Side-Chain Substitutions in a Nanobody Modelled Against Surface-Adhesin E

The target is a surface-adhesin E family protein from Psychrobacter, possibly a single domain of it.

Target sequence: MTRLLVFSLVLCSAQAYAAKWVQLADDDDSSFYIDIDSVRSISPYLVGSSSTDRYLSVFSRIDFNDGARLSSGEAYTHTIQYNYINCDMGSYFVKSFRMYNNREVVASDDYTIEDESEFKIAYPTTPPDDIIKTICV

Starting nanobody, numbered sequentially along the chain: EVKLVESGGGLVQPGGSLRLSCAASGSIYSLYKMGWYRQTPGKQRDLVADISSRGSTKYGDSVKGRFTISRDNTKNTVYLQMNSLKPEDTAVYYCYGSFLGLQIYWGQGTQVTVSS

Here is the predicted structure of the unmutated complex.
């Protein structure tokens, strides 16, 4: 009896973090999500800023309904981005991305940021604007 | 780095037509979406039309039925046929391309002026 209880407790404690994908938009070809549990405050100093602006980070995801192909012909099914958001300016910076074919990474990049001037304006009706409207409350 | 080059803007009379073109270069990844936004002074950029690499289209309400977007994936080029032009269509038209929905590239803009 004691060994069975110890086994059960170990199994319960071994759960890993799971993303909580919330859909923000779709069209005929794709669906766009954020991981709402991934939203974090980040220090302005991380983006070379001395302002009092509110900066957040968040993961986003795009699923391609019937998959997609690179110009090389290589297939991919979805992409995940790691994004910095300036809630006060309505701007964003894509820090990194990964492209997946199911579970396999087929392309990725990570971008260095020097300062906040590298943030881009999130124009209305674009996916980054949907993120800002959702998390910058 | 991705570069977008617009052409085809200009001055036209009400009821006239224009065709805008935008060619993308420098991308090692296919642009998933390409399209057009427009902006008048003192206002935000608004969607005119976009088209996916699979040909799925979306139009702003004020241009639906008058404008037609198309693309040539082999040339990485998007086209906007603008018919029945009105003075309120006067704006700077910006080409845009999207790689990952959030990796968005903008052209420098081309002026379209509709006046008699």
């Amino acid at each position: 009896m004691t060994r069975l209880l110890v086994f059960s407790l170990v199994l319960c404690s071994a759960q890993a973090y799971a993303a909580k994908w919330v859909q923000l938009a779709d069209d005929d070809d794709s669906s766009f999500y954020i991981d709402i549990d991934s939203v974090r405050s980040i220090s302005p100093y991380l983006v070379g800023s001395s302002s009092t602006d509110r900066y957040l980070s968040v993961f986003s995801r795009i699923d391609f309904n019937d998959g997609a192909r690179l110009s090389s012909g290589e297939a991919y099914t979805h992409t995940i981005q790691y994004n910095y958001i300036n809630c006060d300016m309505g701007s964003y910076f894509v820090k990194s991305f990964r492209m997946y074919n199911n579970r396999e990474v087929v392309a990725s990049d990570d971008y260095t940021i020097e300062d906040e001037s590298e943030f881009k304006i999130a124009y209305p009706t674009t996916p980054p604007d949907d993120i800002i409207k959702t998390i910058c409350v | 780095e991705v570069k977008l080059v617009e052409s085809g803007g200009g001055l036209v009379q009400p009821g006239g037509s224009l065709r805008l073109s935008c060619a993308a270069s420098g991308s090692i990844y296919s642009l998933y979406k390409m399209g057009w936004y427009r902006q008048t002074p003192g206002k935000q950029r608004d969607l005119v039309a976009d088209i996916s690499s699979r040909g799925s289209t979306k139009y702003g309400d004020s241009v639906k039925g008058r404008f037609t977007i198309s693309r040539d994936n082999t040339k990485n080029t998007v086209y906007l046929q603008m018919n029945s032009l009105k003075p309120e269509d006067t704006a700077v038209y910006y080409c845009y391309g999207s790689f990952l929905g959030l990796q968005i590239y903008w052209g420098q803009g081309t002026q379209v002026t509709v006046s008699s």

All structures and changes in binding described here are computed predictions, not laboratory measurements.

The first mutant carries Y32M and L102F, with the starting nanobody as the template, or best design so far. The binder's Tyr32, in CDR1, rests on target Phe64, while its Leu102, in CDR3, fills a largely hydrophobic pocket formed by target Phe32, Gln81, Tyr92, Pro127, Pro128 and Ile131. The calculation strongly disfavors the pair and finds no reliable binding mode. Phenylalanine may overfill the pocket, although either substitution could be responsible.

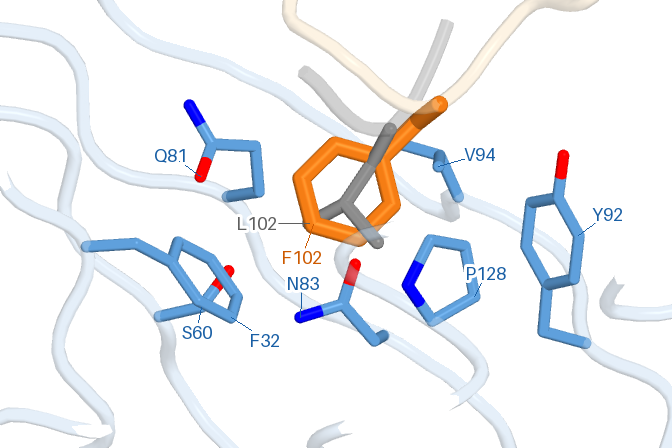
L102F, with the old side chain in gray, the new one in orange, and target residues including Phe32, Tyr92 and Pro128 in blue. Each close-up shows one of several predicted models, with close polar atoms joined by dashes; only those that persist from model to model count as bonds in the text.

Y32I and L102V alter the same two contacts, with target Phe64 and the pocket. Predicted affinity increases, and this mutant becomes the template. Ile32 still touches Phe64, while Val102 meets target Phe32, Tyr92 and Val94 and retains leucine's backbone hydrogen bond to Tyr92. The shorter side chain may let CDR3 settle more comfortably.

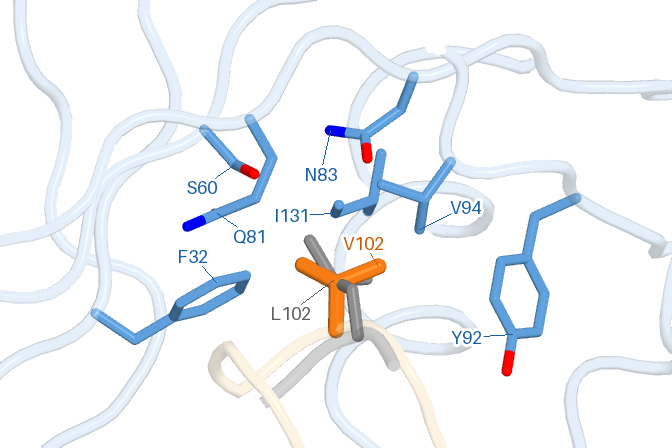
L102V among target Phe32, Tyr92 and Val94.

V102L restores leucine where valine touches target Phe32, Tyr92 and Val94. The mutant comes out behind in the prediction. Leucine again reaches target Pro127, Pro128 and Ile131, but neighboring CDR3 residues lose contacts with target Gln81, Tyr92 and Lys120. With Ile32 held constant, valine is thus preferred, perhaps because it accommodates the rest of the loop.

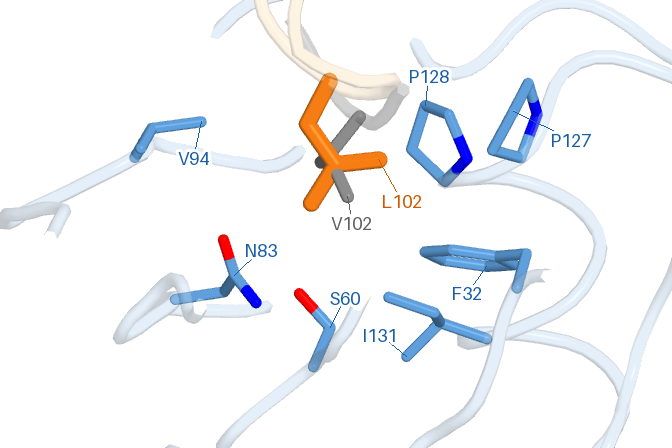
V102L near target Phe32, Pro127, Pro128 and Ile131.

In CDR2, S56R replaces a serine hydrogen-bonded to target Asp28. Predicted affinity decreases sharply, even though arginine forms salt bridges with target Asp28 and Asp29. The contacts do not explain the loss; one possibility is the cost of immobilizing a long, flexible side chain.

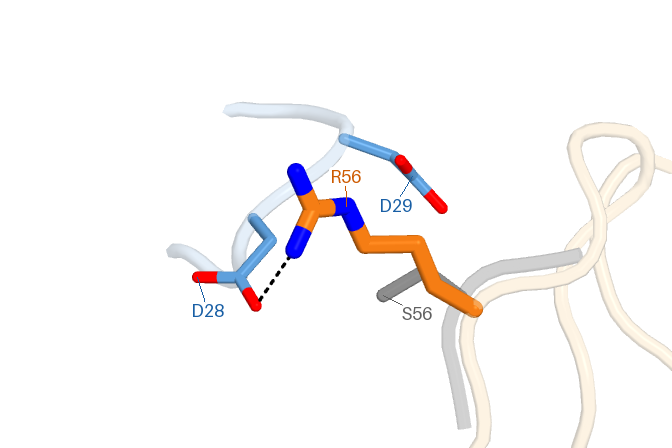
S56R beside target Asp28 and Asp29.

Y29N and L100S are introduced together. The binder's Tyr29 lies against target Leu70, Phe97, Met99 and Ala107, and its Leu100 against target Thr79, Gln81 and Phe97. The mutant scores below the template. Asn29 touches only target Ser71, while Ser100 hydrogen-bonds to target Tyr76 and contacts Met99. Lost hydrophobic cover is a plausible cause, though the two effects cannot be separated.

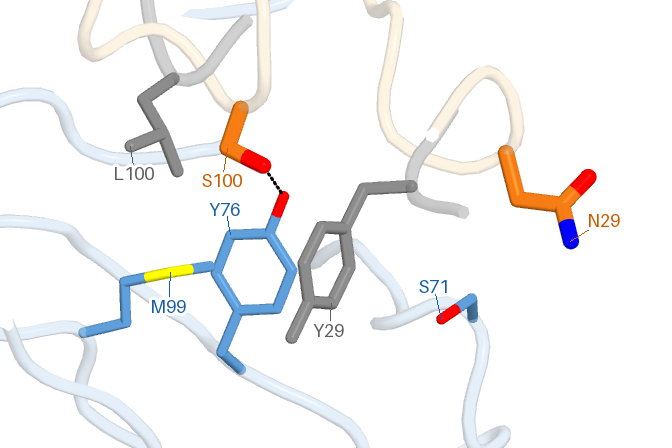
L100S and Y29N near target Ser71, Tyr76 and Met99, with the old binder laid onto the new pose.

G101F adds a ring to a CDR3 glycine that only grazes target Ile62, Pro127 and Pro128. It is disfavored by the calculation. Phe101 reaches target Phe32, Ile62 and Pro127, but the binder's Ser30 loses its hydrogen bond to the backbone of target Arg69, and Val102 leaves its side-chain contact with target Tyr92. Filling this space appears to shift the surrounding interface.

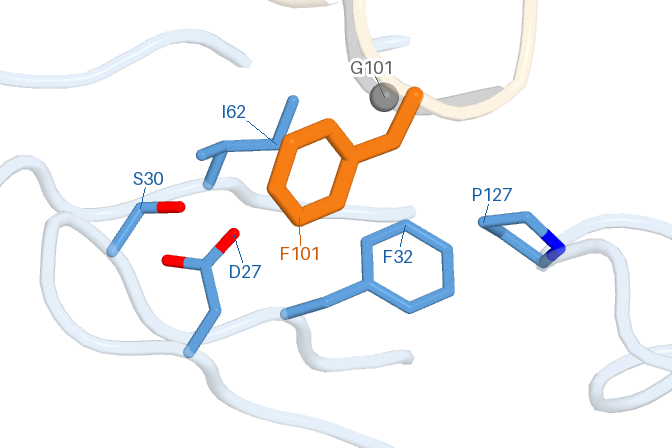
G101F beside target Phe32, Ile62 and Pro127.

The next mutant combines I32L, at the contact with target Phe64, and F99E, which replaces a CDR3 ring resting on target Phe97. Predicted affinity is essentially unchanged, and the template is retained. Leu32 keeps its contact, whereas Glu99 finds no stable partner. New hydrogen bonds from the binder's Tyr29 to target Ser71 and Asp109 may offset the losses in CDR3.

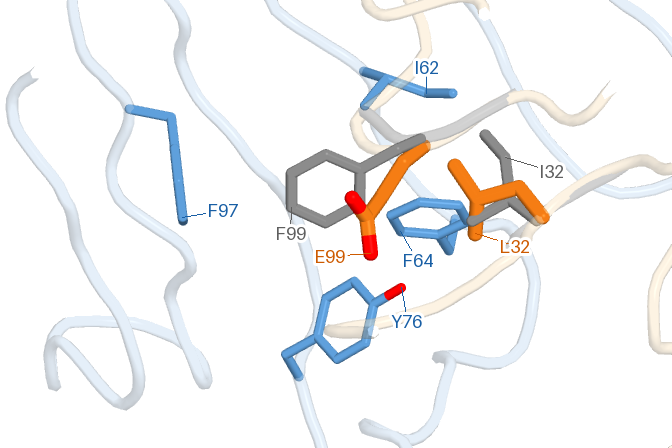
I32L and F99E near target Phe64 and Phe97.

V102W puts tryptophan in place of the valine held by target Phe32, Tyr92 and Val94. The mutant falls far behind in the prediction, with no dependable arrangement of the complex. The pocket probably cannot accept so large a ring, consistent with the earlier mutant containing Phe102.

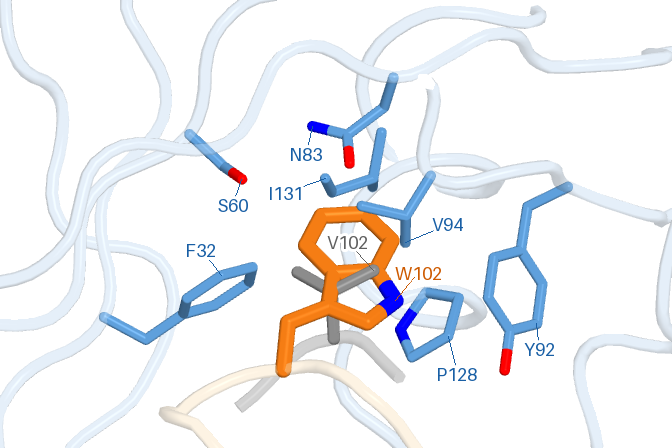
V102W with target Phe32, Tyr92, Val94 and Pro128.

S56Y and G101M enlarge the serine bonded to target Asp28 and the glycine near target Ile62, Pro127 and Pro128. The pair scores far below the template. Tyr56 lies against target Asp28 and Asp29 without the hydrogen bond, and Met101 occupies the same site as Phe101 did. Both positions seem to prefer small residues, though their shares of the loss are unknown.

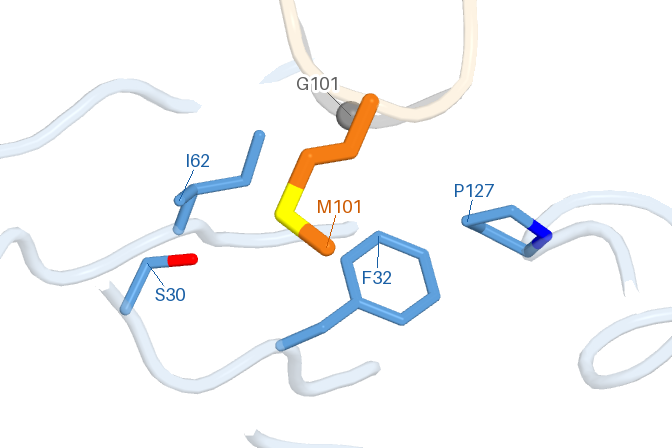
G101M beside target Phe32, Ile62 and Pro127.

S52K replaces a CDR2 serine hydrogen-bonded to target Asp29, and V102A trims the valine in the target pocket. Predicted affinity drops steeply, and no credible complex emerges. Lysine may be too long for its site, alanine may leave a cavity, or both.

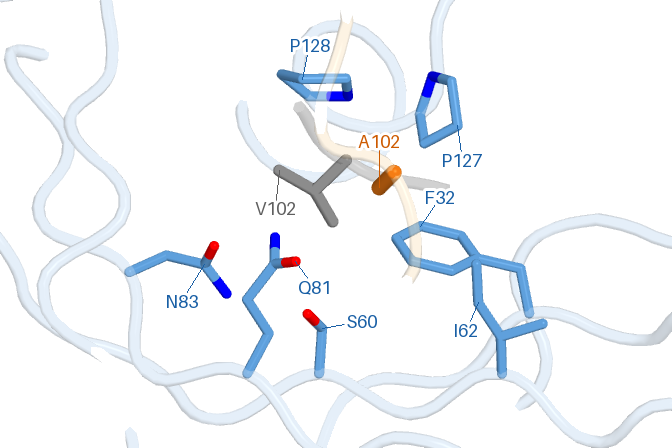
V102A with target Phe32, Gln81 and Pro128.

S30N and S52T alter binder serines that hydrogen-bond to target Arg69 and Ser71, and to target Asp29, respectively. The calculation disfavors the combination. Thr52 preserves its bond, while Asn30 keeps the bond to the Arg69 backbone and touches target Leu70 but releases Ser71. That loss may contribute, although neither substitution is tested alone.

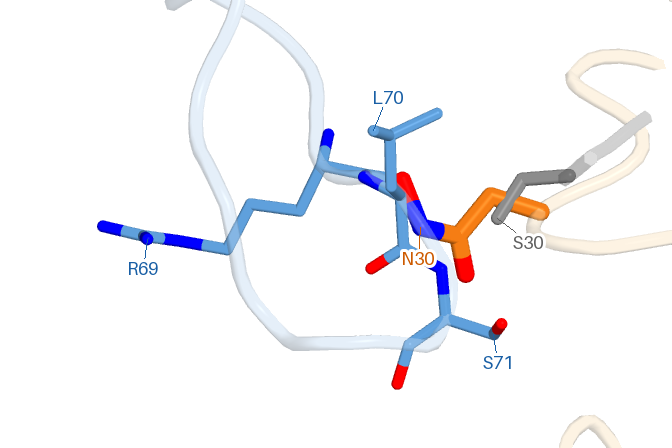
S30N beside target Arg69, Leu70 and Ser71.

I104E replaces a CDR3 isoleucine that contacts target Pro128 and hydrogen-bonds through its backbone to target Tyr92. The mutant comes out far behind in the prediction. Glu104 retains neither contact, bonding instead through its backbone to target Lys120, and the binder's Val102 and Gln103 both leave target Val94. A carboxylate is probably ill suited to the nonpolar proline surface.

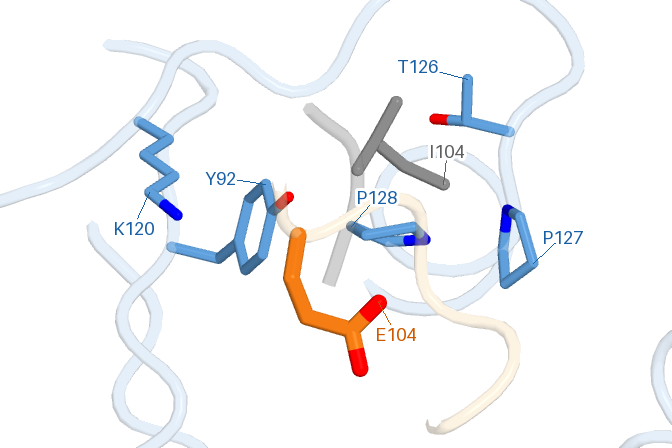
I104E near target Tyr92, Lys120 and Pro128.

L100Q and Q103E change the leucine on target Thr79, Gln81 and Phe97 and the CDR3 glutamine on target Val94 and Lys120. Predicted affinity decreases. The backbone of Gln100 bonds to Thr79 and Gln81, and Glu103 forms a salt bridge with Lys120, but the binder's Val102 loses its backbone bond to target Tyr92. The new polar contacts apparently fail to compensate.

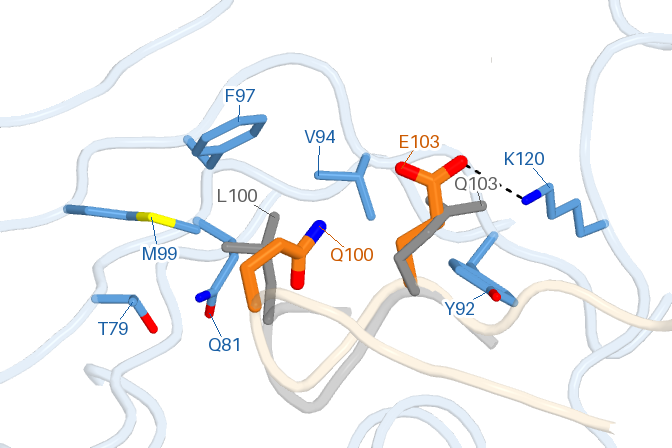
L100Q and Q103E among target Thr79, Gln81, Val94, Phe97 and Lys120.

L100Y places an aromatic ring at the same contact with target Thr79, Gln81 and Phe97. It scores below the template. Tyrosine extends to target Val94 and Met99 but leaves Thr79, and the binder's Ser30 loses its bond to target Arg69. The added bulk may displace neighboring CDR1.

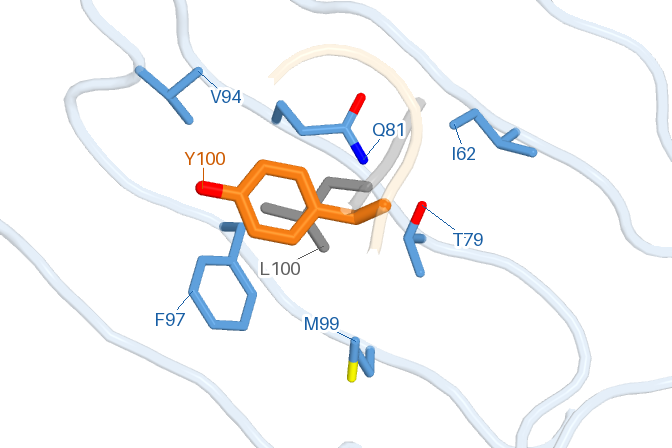
L100Y among target Gln81, Val94, Phe97 and Met99.

Q103E is next tested alone, where glutamine touches target Val94 and Lys120. The calculation disfavors it. Glutamate keeps both contacts and adds the salt bridge, so the contact pattern offers no explanation. Removing water from a charge beside Val94 may cost more than the ion pair returns.

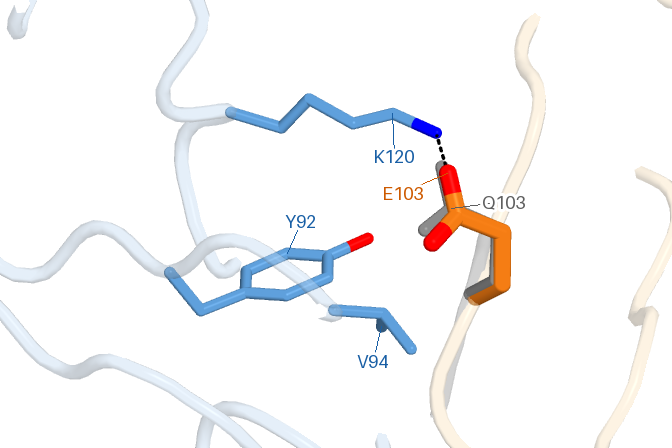
Q103E beside target Tyr92, Val94 and Lys120.

L100N exchanges the leucine on target Thr79, Gln81 and Phe97 for a polar residue of similar shape. The mutant comes out ahead in the prediction and becomes the template. Asn100 keeps Thr79 and Gln81, the binder's Gln103 takes over Phe97, and its Val102 gains target Gln81 and Pro128 while giving up packing against Tyr92. A compact amide plausibly suits the polar threonine and glutamine surface.

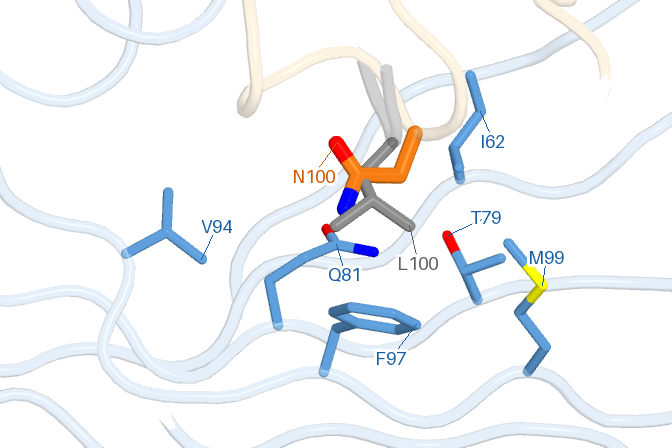
L100N near target Thr79, Gln81 and Phe97.

I32Y restores tyrosine at the contact with target Phe64, while Q103N shortens a glutamine that now touches target Val94 and Phe97 and hydrogen-bonds to target Tyr111. The pair is favored by the calculation and is carried forward as the template. Tyr32 spans target Ser30, Ile62 and Phe64, and Asn103 retains Val94 and the Tyr111 bond. Broader aromatic contact or a less flexible amide could account for the gain.

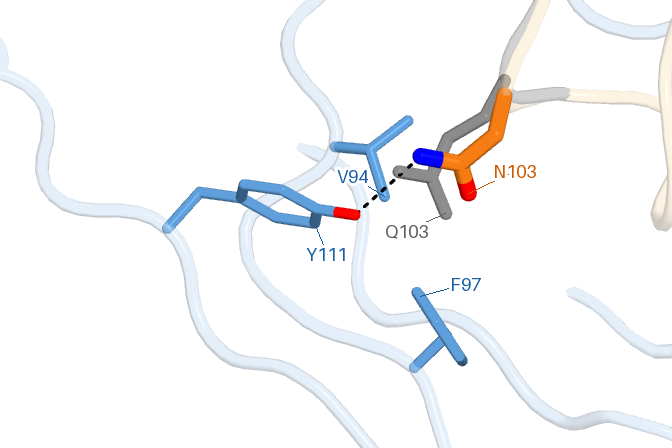
Q103N beside target Val94, Phe97 and Tyr111.

S30L replaces the binder serine bonded to the backbone of target Arg69, and V102A shortens the valine on target Phe32, Gln81, Val94 and Pro128. Predicted affinity decreases greatly. Leu30 makes only a backbone bond to target Ser71, and Ala102 keeps its backbone bond to target Tyr92 but none of the packing. Either loss could matter, and alanine at 102 is again never isolated.

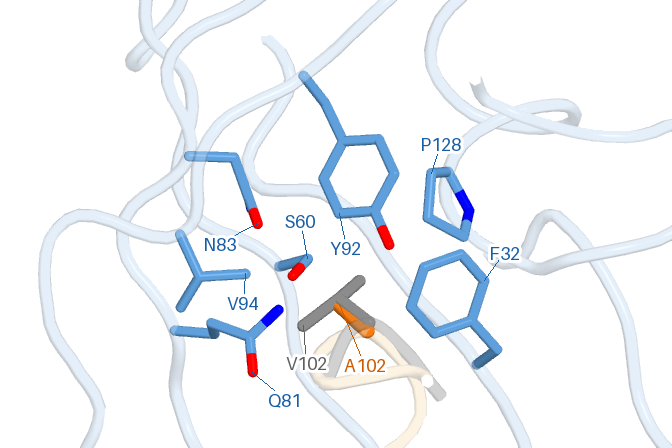
V102A among target Phe32, Gln81, Tyr92, Val94 and Pro128.

The best design overall is therefore the template produced by I32Y and Q103N. It differs from the starting nanobody by L100N, L102V and Q103N, and scores far above it, with a confidently predicted interface.

Final sequence: EVKLVESGGGLVQPGGSLRLSCAASGSIYSLYKMGWYRQTPGKQRDLVADISSRGSTKYGDSVKGRFTISRDNTKNTVYLQMNSLKPEDTAVYYCYGSFNGVNIYWGQGTQVTVSS

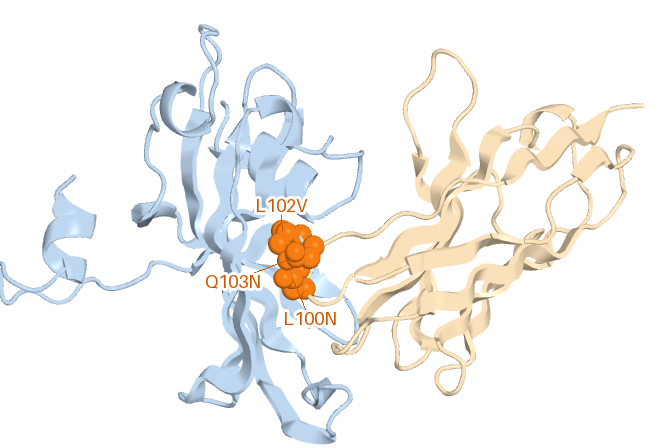
The final complex, with the target in pale blue, the binder in pale orange and side chains that differ from the start as orange spheres.

Against this target, the predictions favor a compact CDR3. Valine at binder position 102 suits the pocket around target Phe32, Val94 and Pro128 better than leucine, and mutants with alanine or an aromatic residue there all fare much worse. Glycine is preferred at 101 and isoleucine at 104. Short, neutral amides suit 100, against target Thr79 and Gln81, and 103, against target Val94 and Tyr111.

In CDR1, the favored design spreads Tyr29 and Tyr32 over hydrophobic target surfaces and uses Ser30 to bond to the target backbone. In CDR2, Ser52 and Ser56 offer small hydroxyl groups to target Asp29 and Asp28. The salt bridges of binder Lys33 and Arg54 and the framework contacts with target Tyr123 to Thr126 persist, but remain untested. The calculations argue against added bulk at binder positions 56 and 100 to 102, and against glutamate at 103 or 104. An extra salt bridge or a broader contact does not by itself improve predicted binding.